Mutating a nanobody against a tetratricopeptide repeat protein

The target is a tetratricopeptide repeat protein from Enterobacterales: MLYKNGLLKDARCDKIMDLLNSSAQKDFELAYLNIGNLYSTGECVNRDMHEAVIWWEKASIKNNGQAEFNLAGAYMRGDGVFPDSGMADIYLKKSCSHGYAGACDLLKNNIHY

The starting nanobody, numbered sequentially rather than by an antibody scheme, is: QVQLVESGGGLVQAGGSLRLSCGASGTTSRIDIMGWYRQASGKQRELVASISSGGLIKYADSVKGRFTISRDNAKNTVYLQMNSLKPEDTAVYYCKALLWRIGSFSVYWGQGTQVTVSS

Predicted complex (target, then binder):
């Protein structure tokens, strides 16, 4: 009942952002990834790929392979950054080395991006 | 599901030109990378050209200066202008699309269109 309409969305977003900000203050890499994801989709915040890239870079410092995969895509699209195939390749390789199988699959199959 | 439809293939004399088109349907999302591959009879499929939604372009060495890839992001359509065609350009040309999602990717191929360059 209370989770109907925009009031639920607003309250849910407040809880999500409080949790993520608290976790980010404790330097948890999953908080960095998830804040970046929120900015990339515009859920709970206005969509802002420049912010998404900043937060994903914080996760990448913690060797988060999914954030690095997302960064590679951002560089291929020029989304939040200028397009740069060299940076895309760098992050794709980091992503694979940090355990994200999807990045390894792209590199192994020589899929040109 | 994304579907790719190529058009513009055919028979052309050496030195001539063709323009290939590939339209994508089944998605409203911008496709991250579109490109053209070709496969001559008895040979492996090879990259011809690719273009990202951000404008990053790559060409095979064998087509540089003769082929031009472009795209219309609003239509999710990719084009290949092929000039100064040679008999060795004879192949089936395939369109490819790659969607780069958060945490995943998808690759789609078209059915192919024949290009034949007569000497």
């Amino acid at each position: 009942m209370l989770y109907k309409n925009g009031l639920l969305k607003d309250a849910r977003c407040d809880k999500i952002m409080d949790l993520l900000n608290s976790s980010a203050q404790k330097d948890f890499e999953l908080a960095y990834l998830n804040i970046g994801n929120l900015y990339s989709t515009g859920e709970c915040v206005n969509r802002d790929m420049h912010e998404a890239v900043i937060w994903w870079e914080k996760a990448s410092i913690k060797n988060n392979g999914q954030a690095e995969f997302n960064l590679a895509g951002a560089y291929m699209r020029g989304d939040g950054v200028f397009p740069d195939s060299g940076m895309a390749d760098i992050y794709l390789k980091k992503s694979c080395s940090h355990g994200y199988a999807g990045a390894c699959d792209l590199l192994k199959n020589n899929i040109h991006y | 599901q994304v579907q790719l439809v190529e058009s513009g293939g055919g028979l052309v004399q050496a030195g001539g030109s063709l323009r290939l088109s590939c339209g994508a349907s089944g998605t409203t999302s911008r496709i991250d990378i579109m490109g053209w591959y070709r496969q001559a009879s008895g040979k492996q499929r090879e990259l011809v050209a690719s273009i990202s939604s951000g404008g990053l372009i790559k060409y095979a060495d064998s087509v540089k200066g003769r082929f031009t890839i472009s795209r219309d992001n609003a239509k999710n359509t990719v084009y290949l202008q092929m000039n100064s065609l040679k008999p060795e350009d004879t192949a089936v040309y395939y369109c490819k699309a790659l969607l780069w999602r958060i945490g995943s990717f998808s690759v789609y191929w078209g059915q192919g269109t024949q290009v034949t360059v007569s000497s």

Every structure and binding outcome here comes from prediction, and none has been measured.

Problem: The starting nanobody is the reference, the best design so far. Its CDR1 residue Asp32 forms a salt bridge with target Arg77. What does mutating Asp32 to Tyr do?

Solution: It is expected to hurt, and the variant cannot be placed reliably on the target. The ring may be too bulky beside Arg77.

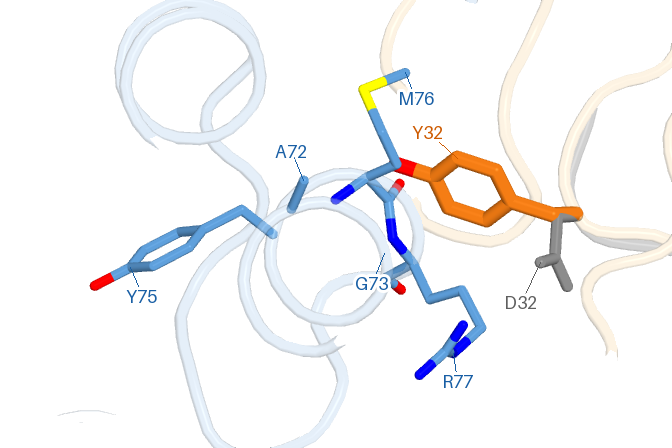
Asp32 to Tyr near target Met76 and Arg77, overlaid on the reference pose, with the old side chain gray, the new one orange and target residues blue. Only one of the repeated predictions is pictured each time, with dashes for its possible hydrogen bonds; only those that persist from model to model count as bonds in the text.

Problem: In CDR3, the backbone of binder Gly103 hydrogen-bonds to target Asn70 and Tyr100. How does Gly103 to Asp fare?

Solution: Predicted binding is about the same, so the reference stands. Asp103 keeps only the Tyr100 bond, suggesting that the Asn70 bond is dispensable or its loss is offset.

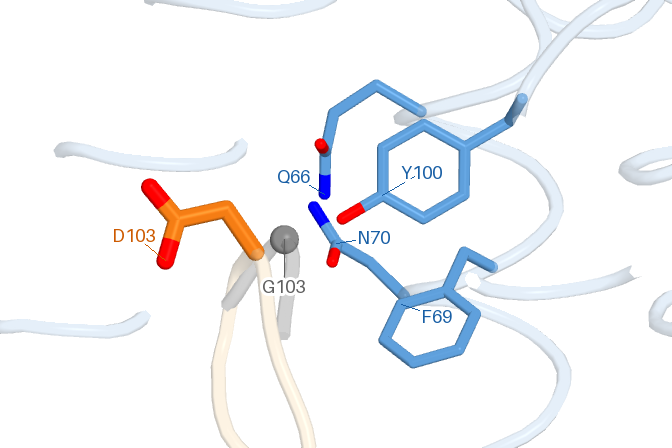
Gly103 to Asp beside target Asn70 and Tyr100.

Problem: Binder Leu56, in CDR2, rests against target Met76, Pro83, Asp84 and Ser85. What follows from Leu56 to Tyr?

Solution: The mutation is expected to hurt, leaving no trustworthy pose. A long, flat ring probably fits this patch less well than leucine.

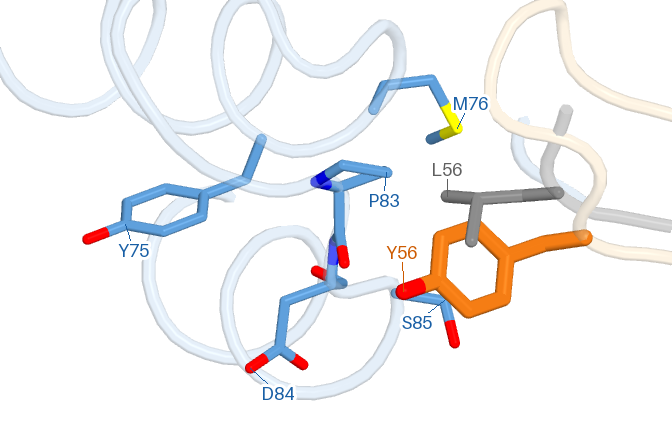
Leu56 to Tyr near target Met76 and Pro83.

Problem: Binder Leu98 grazes target Leu106 and Ile111, Ser104 makes a backbone hydrogen bond to target Tyr100, and Phe105 lies against target Phe69, Gly102, Asp105 and Leu106. What about Leu98 to Phe, Ser104 to Thr and Phe105 to Gly together?

Solution: The set is expected to hurt, and its placement is uncertain. Removing the ring at 105 plausibly leaves a gap, though no mutation is isolated.

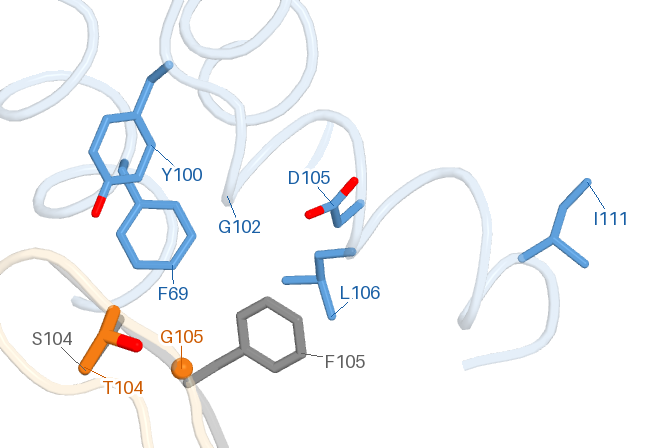
Phe105 to Gly and Ser104 to Thr near target Phe69, Tyr100 and Leu106.

Problem: Binder Trp100 nestles among target Phe69, Ala72, Gly73, Met76, Leu92 and Leu106, hydrogen-bonding to the Phe69 backbone. Binder Ile102 skims target Asn37, Ser40, Thr41 and Asn70, while Leu56 occupies its Met76 patch. How do Leu56 to Phe, Trp100 to Leu and Ile102 to Arg fare?

Solution: They are expected to hurt, and no dependable complex emerges. Leucine lacks tryptophan's broad face and ring NH, but the other mutations may also contribute.

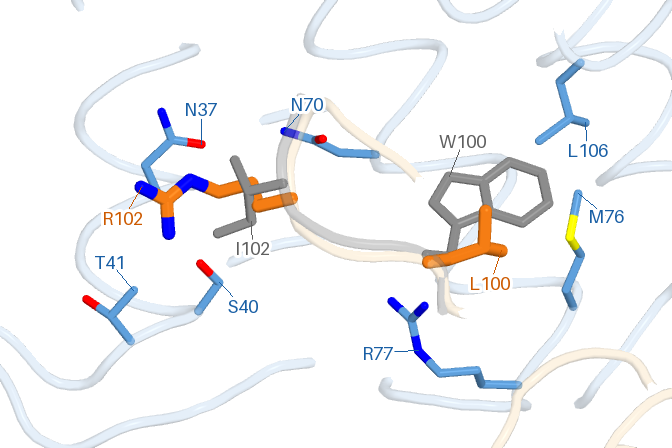
Trp100 to Leu and Ile102 to Arg near target Asn37, Asn70 and Met76.

Problem: Binder Phe105 touches target Asp105 as well as Phe69, Gly102 and Leu106. What does Phe105 to His do alone?

Solution: It is expected to help, and this variant becomes the reference. His105 keeps the Gly102, Asp105 and Leu106 contacts and adds a hydrogen bond to Asp105, while binder Leu98 settles against Leu106. A polar ring likely suits a site that mixes nonpolar surface with a carboxylate.

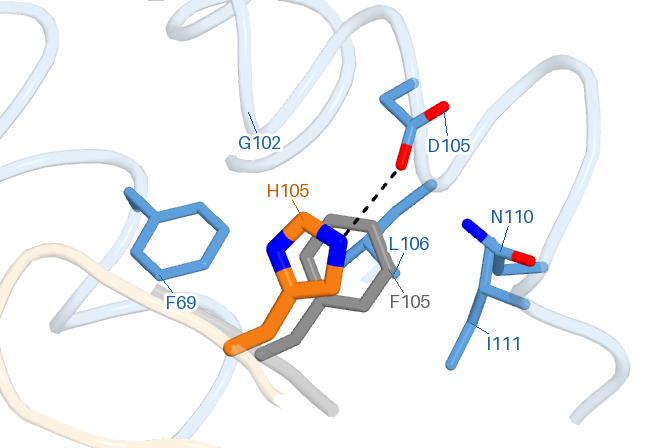
Phe105 to His beside target Asp105 and Leu106.

Problem: Binder Ile102 now leans on target Asn37. What is the effect of Ile102 to Glu?

Solution: Expect it to hurt badly, with no credible pose. Partly burying a charge near target Asn37 and Trp56 may be costly.

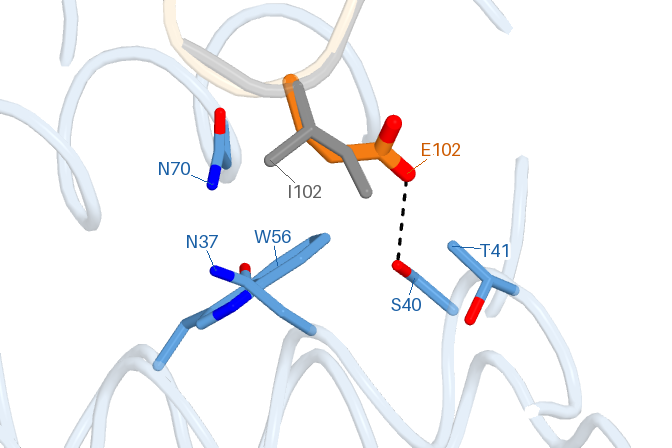
Ile102 to Glu near target Asn37 and Trp56.

Problem: Binder Gly54, in CDR2, lightly brushes target Met76, Arg77 and Pro83. What happens with Gly54 to Phe?

Solution: This is expected to hurt greatly, and the binding position becomes unclear. The loop may lack room for a side chain, or need a backbone shape that favors glycine.

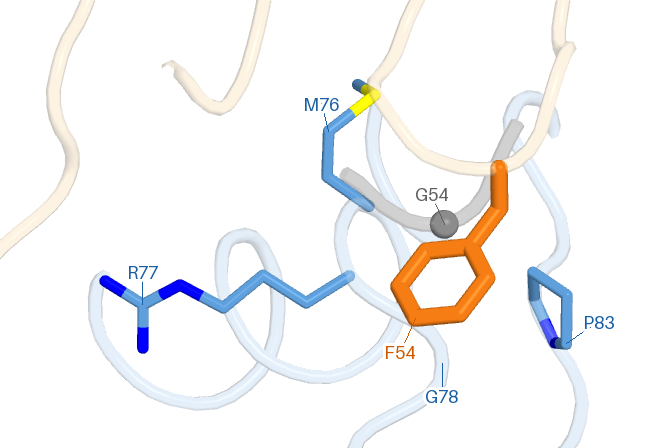
Gly54 to Phe near target Met76, Arg77 and Pro83.

Problem: Binder Lys58 lies against target His112 and Tyr113, with Gly54 near Arg77 and Ile102 on Asn37. How do Gly54 to Asp, Lys58 to Arg and Ile102 to Pro fare?

Solution: Together they are expected to hurt severely, yielding no reliable pose. Losing Gly54 is a suspect, given the phenylalanine result, but the effects cannot be separated.

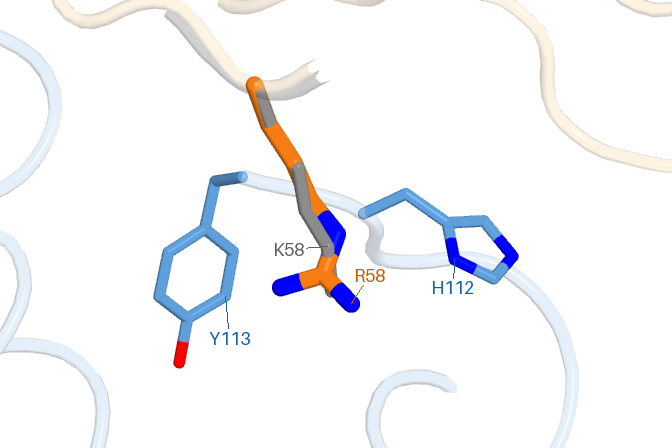
Lys58 to Arg near target His112 and Tyr113, overlaid on the reference pose.

Problem: Binder Asp32 still has its salt bridge to target Arg77. What does Asp32 to Ser do?

Solution: Serine is expected to help, and joins His105 in the reference. It touches Arg77 without a salt bridge, the backbone of binder Trp100 gains a hydrogen bond to Arg77, and binder Arg30 no longer sits near that like charge. A small residue may let Arg77 settle more favorably, which also fits the tyrosine result.

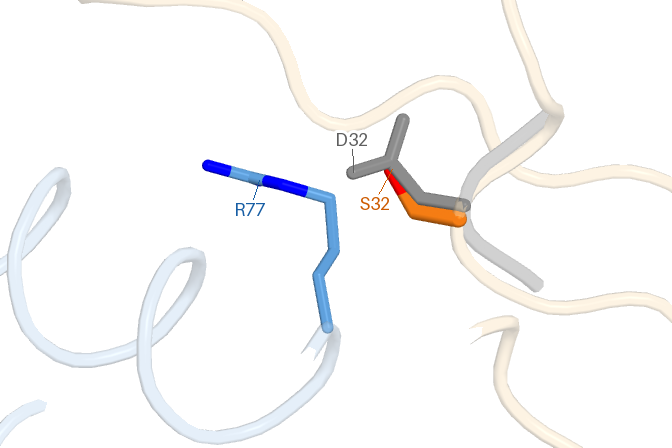
Asp32 to Ser beside target Arg77.

Problem: Binder Ser50 and Val107 have no consistent target contacts, while Ile102 now meets target Asn37, Trp56 and Asn70. What about Ser50 to Leu, Ile102 to Pro and Val107 to Ile?

Solution: The combination is expected to help, and all three enter the reference. Leu50 grazes target Asn110 and Tyr113, Pro102 rests on Trp56, and Ile107 reaches Asn109. Binder Leu56 gains packing and a backbone hydrogen bond with Tyr113, and Lys96 bonds to the Asn109 backbone, while some contacts with target Ile111 and His112 disappear. The target's tail may be better held, though no single mutation earns the credit. Pro102 is evidently tolerated in this setting.

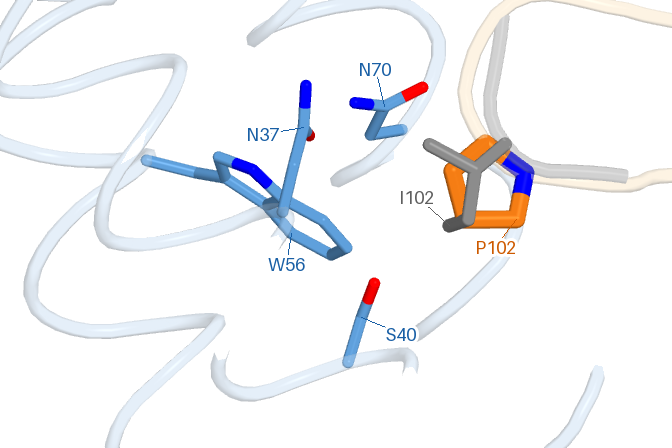
Ile102 to Pro near target Asn37, Trp56 and Asn70.

Problem: Binder Ser32 contacts target Arg77, Ser53 just reaches it, and Arg101 skims target Phe69 and Asn70. What comes of Ser32 to Ala, Ser53 to Val and Arg101 to His?

Solution: They are expected to hurt considerably. Yet Ala32 and Val53 both lie against Arg77, and His101 still brushes Phe69, so the contacts do not explain the drop.

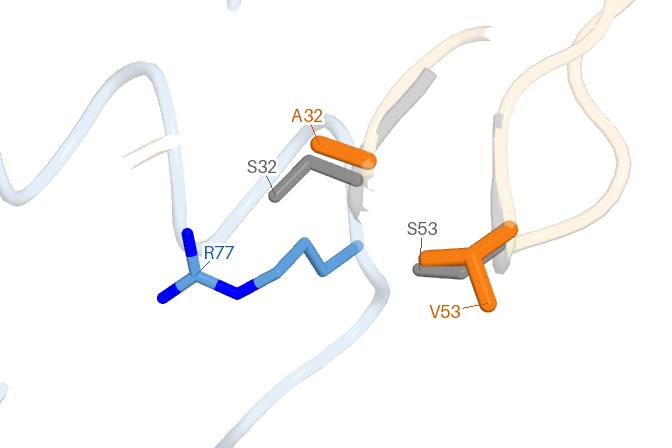
Ser32 to Ala and Ser53 to Val beside target Arg77.

Problem: Binder Leu56 now spans target Met76, Pro83, Asp84, Ser85 and Tyr113. What does Leu56 to Ser do?

Solution: It is expected to hurt sharply. Ser56 retains only the Tyr113 packing, and a new backbone hydrogen bond from binder Ser52 to Tyr113 does not compensate. Serine is probably too short and polar to cover the patch.

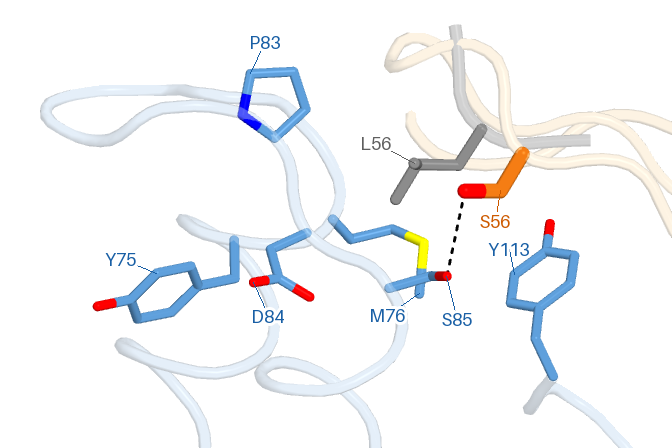
Leu56 to Ser near target Met76, Pro83 and Tyr113.

Problem: Binder Gly54 sits near target Arg77, Lys58 bonds to the His112 backbone and touches Tyr113, and Trp100 fills the site between Phe69 and Met76. How do Gly54 to Val, Lys58 to Tyr and Trp100 to Tyr fare?

Solution: This variant is expected to hurt a great deal, and its pose is unresolved. Tyrosine may replace tryptophan poorly, but losing Gly54 or Lys58 could also account for it.

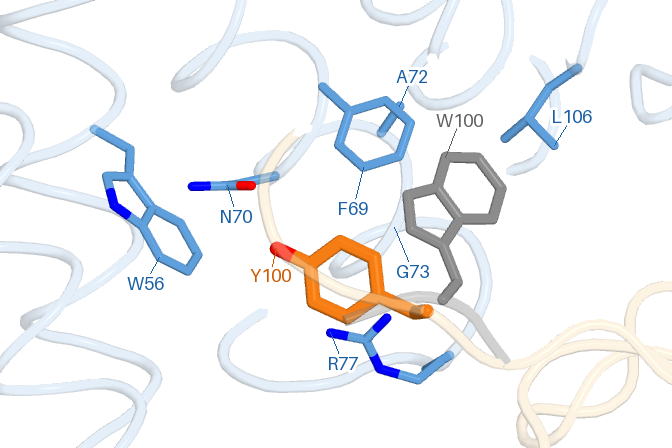
Trp100 to Tyr near target Phe69, Gly73 and Leu106, overlaid on the reference pose.

Problem: Binder Leu98 contacts target Leu106 and Ile111, while Gly54 and Leu56 both face Met76 and Pro83. What about Gly54 to Leu, Leu56 to Ile and Leu98 to Ser?

Solution: Expect these to hurt heavily, with no convincing placement. Crowding at 54 and lost nonpolar contact at 98 are possible causes, neither tested alone here.

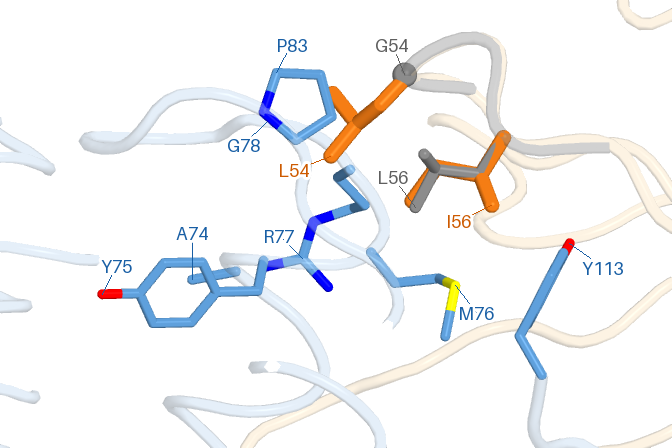
Leu56 to Ile and Gly54 to Leu near target Met76 and Pro83, overlaid on the reference pose.

Problem: Binder Ser29, in CDR1, makes no lasting contact with the target. What does Ser29 to Tyr do?

Solution: The prediction is essentially unchanged, and the reference stays. Binder Trp100 loses its hydrogen bond to the target Phe69 backbone, but Tyr29 finds no partner, so this position probably lies outside the interface.

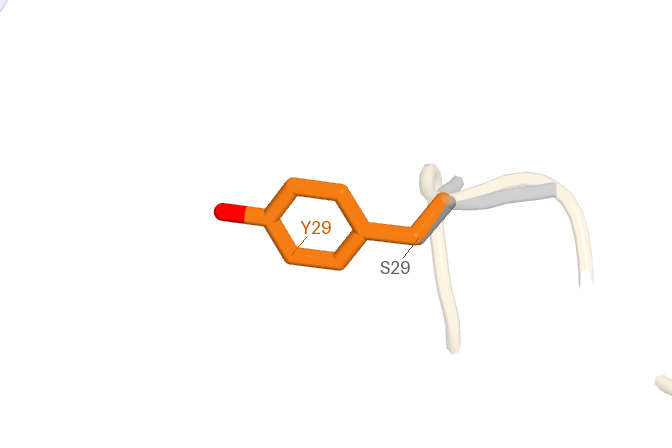
Ser29 to Tyr, with no target residue close enough to draw.

Problem: Binder Leu50, Ile51 and Ile57 each lightly touch target Tyr113, and Leu50 also skims Asn110. What follows from Leu50 to Gln, Ile51 to His and Ile57 to Trp?

Solution: The trio is expected to hurt. Gln50 contacts and hydrogen-bonds to Tyr113, but His51 and Trp57 have no steady contacts, and binder Leu56 loses its hold on Asp84 and Tyr113. The new bond may not repay a disturbed CDR2.

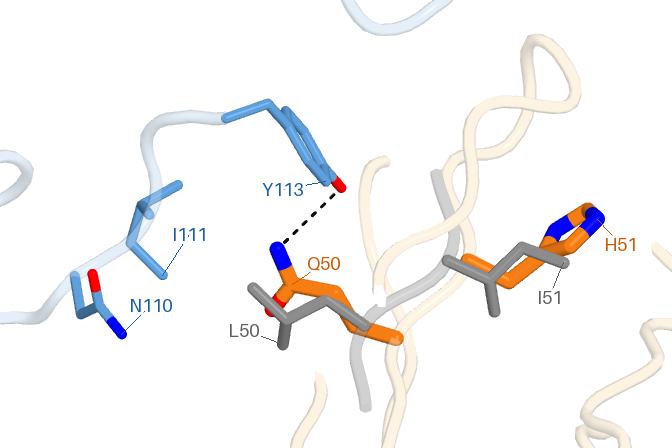
Leu50 to Gln and Ile51 to His near target Asn110 and Tyr113.

Problem: Binder Ser32 meets target Arg77, Leu56 covers the Met76 patch, and Arg101 brushes Phe69 and Asn70. How do Ser32 to Asn, Leu56 to Gly and Arg101 to Ser fare?

Solution: They are expected to hurt markedly, and the complex cannot be modelled with confidence. Stripping the side chain from 56 is a likely contributor, given the serine result.

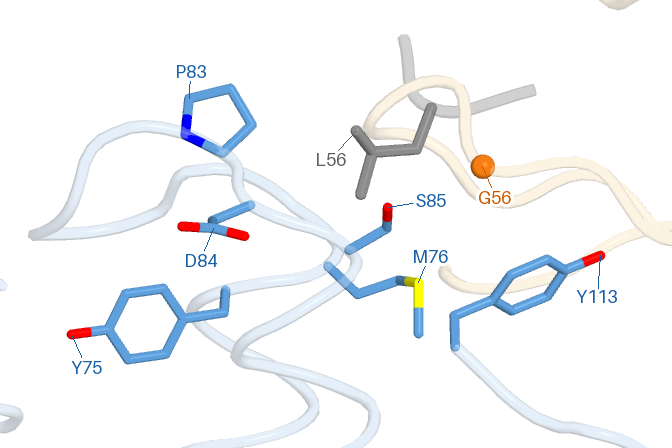
Leu56 to Gly near target Met76, Pro83 and Tyr113.

Problem: Binder Leu56 bonds through its backbone to target Tyr113, His105 hydrogen-bonds to target Asp105, and Ile107 touches Asn109. What about Leu56 to Ile, His105 to Phe and Ile107 to Tyr?

Solution: This set is expected to hurt. Ile56 keeps the Met76 patch but loses Tyr113, Phe105 loses Asp105, and Tyr107 has no steady partner. Binder Lys96 also releases Asn109. New contacts from binder Leu50 to Tyr113 and Gly54 to Arg77 apparently fall short, and reversing the earlier histidine gain probably explains part of the loss.

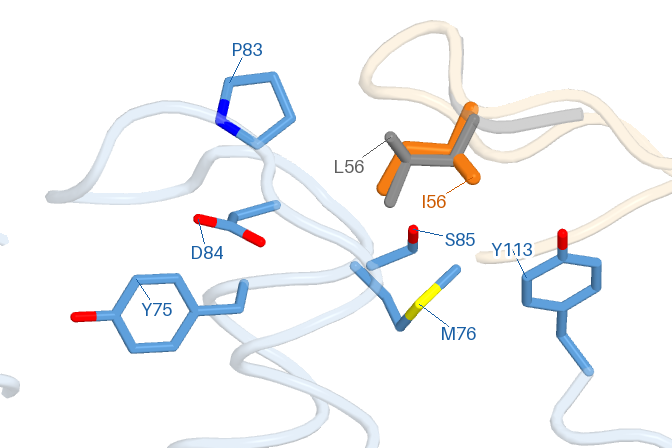
Leu56 to Ile near target Met76, Pro83 and Tyr113.

The best design carries Asp32 to Ser, Ser50 to Leu, Ile102 to Pro, Phe105 to His and Val107 to Ile. It is predicted to bind far better than the start, with a moderately confident interface.

Its sequence is: QVQLVESGGGLVQAGGSLRLSCGASGTTSRISIMGWYRQASGKQRELVALISSGGLIKYADSVKGRFTISRDNAKNTVYLQMNSLKPEDTAVYYCKALLWRPGSHSIYWGQGTQVTVSS

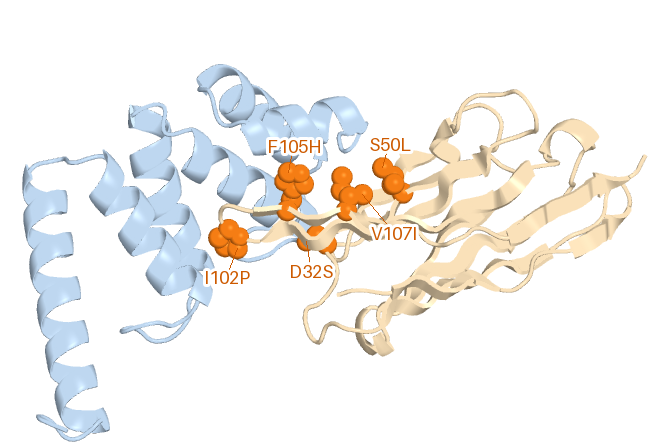
The final complex, with the target pale blue, the binder pale orange and mutated side chains as orange spheres.

The predictions favor a binder with Trp100 in the largely nonpolar site around target Phe69, Met76 and Leu106, although that residue is never mutated alone. They favor Leu56 across target Met76, Pro83 and Tyr113, a hydrogen-bonding ring at binder 105 for target Asp105, and a small serine at binder 32 beside target Arg77. Leu50, Pro102 and Ile107 are favored as a group, with Lys58, Lys96 and Leu98 supporting contacts toward the target's C-terminus. On the binder, they argue against replacing Gly54, shrinking Leu56 or making it aromatic, putting tyrosine at 32, and placing a negative charge at 102.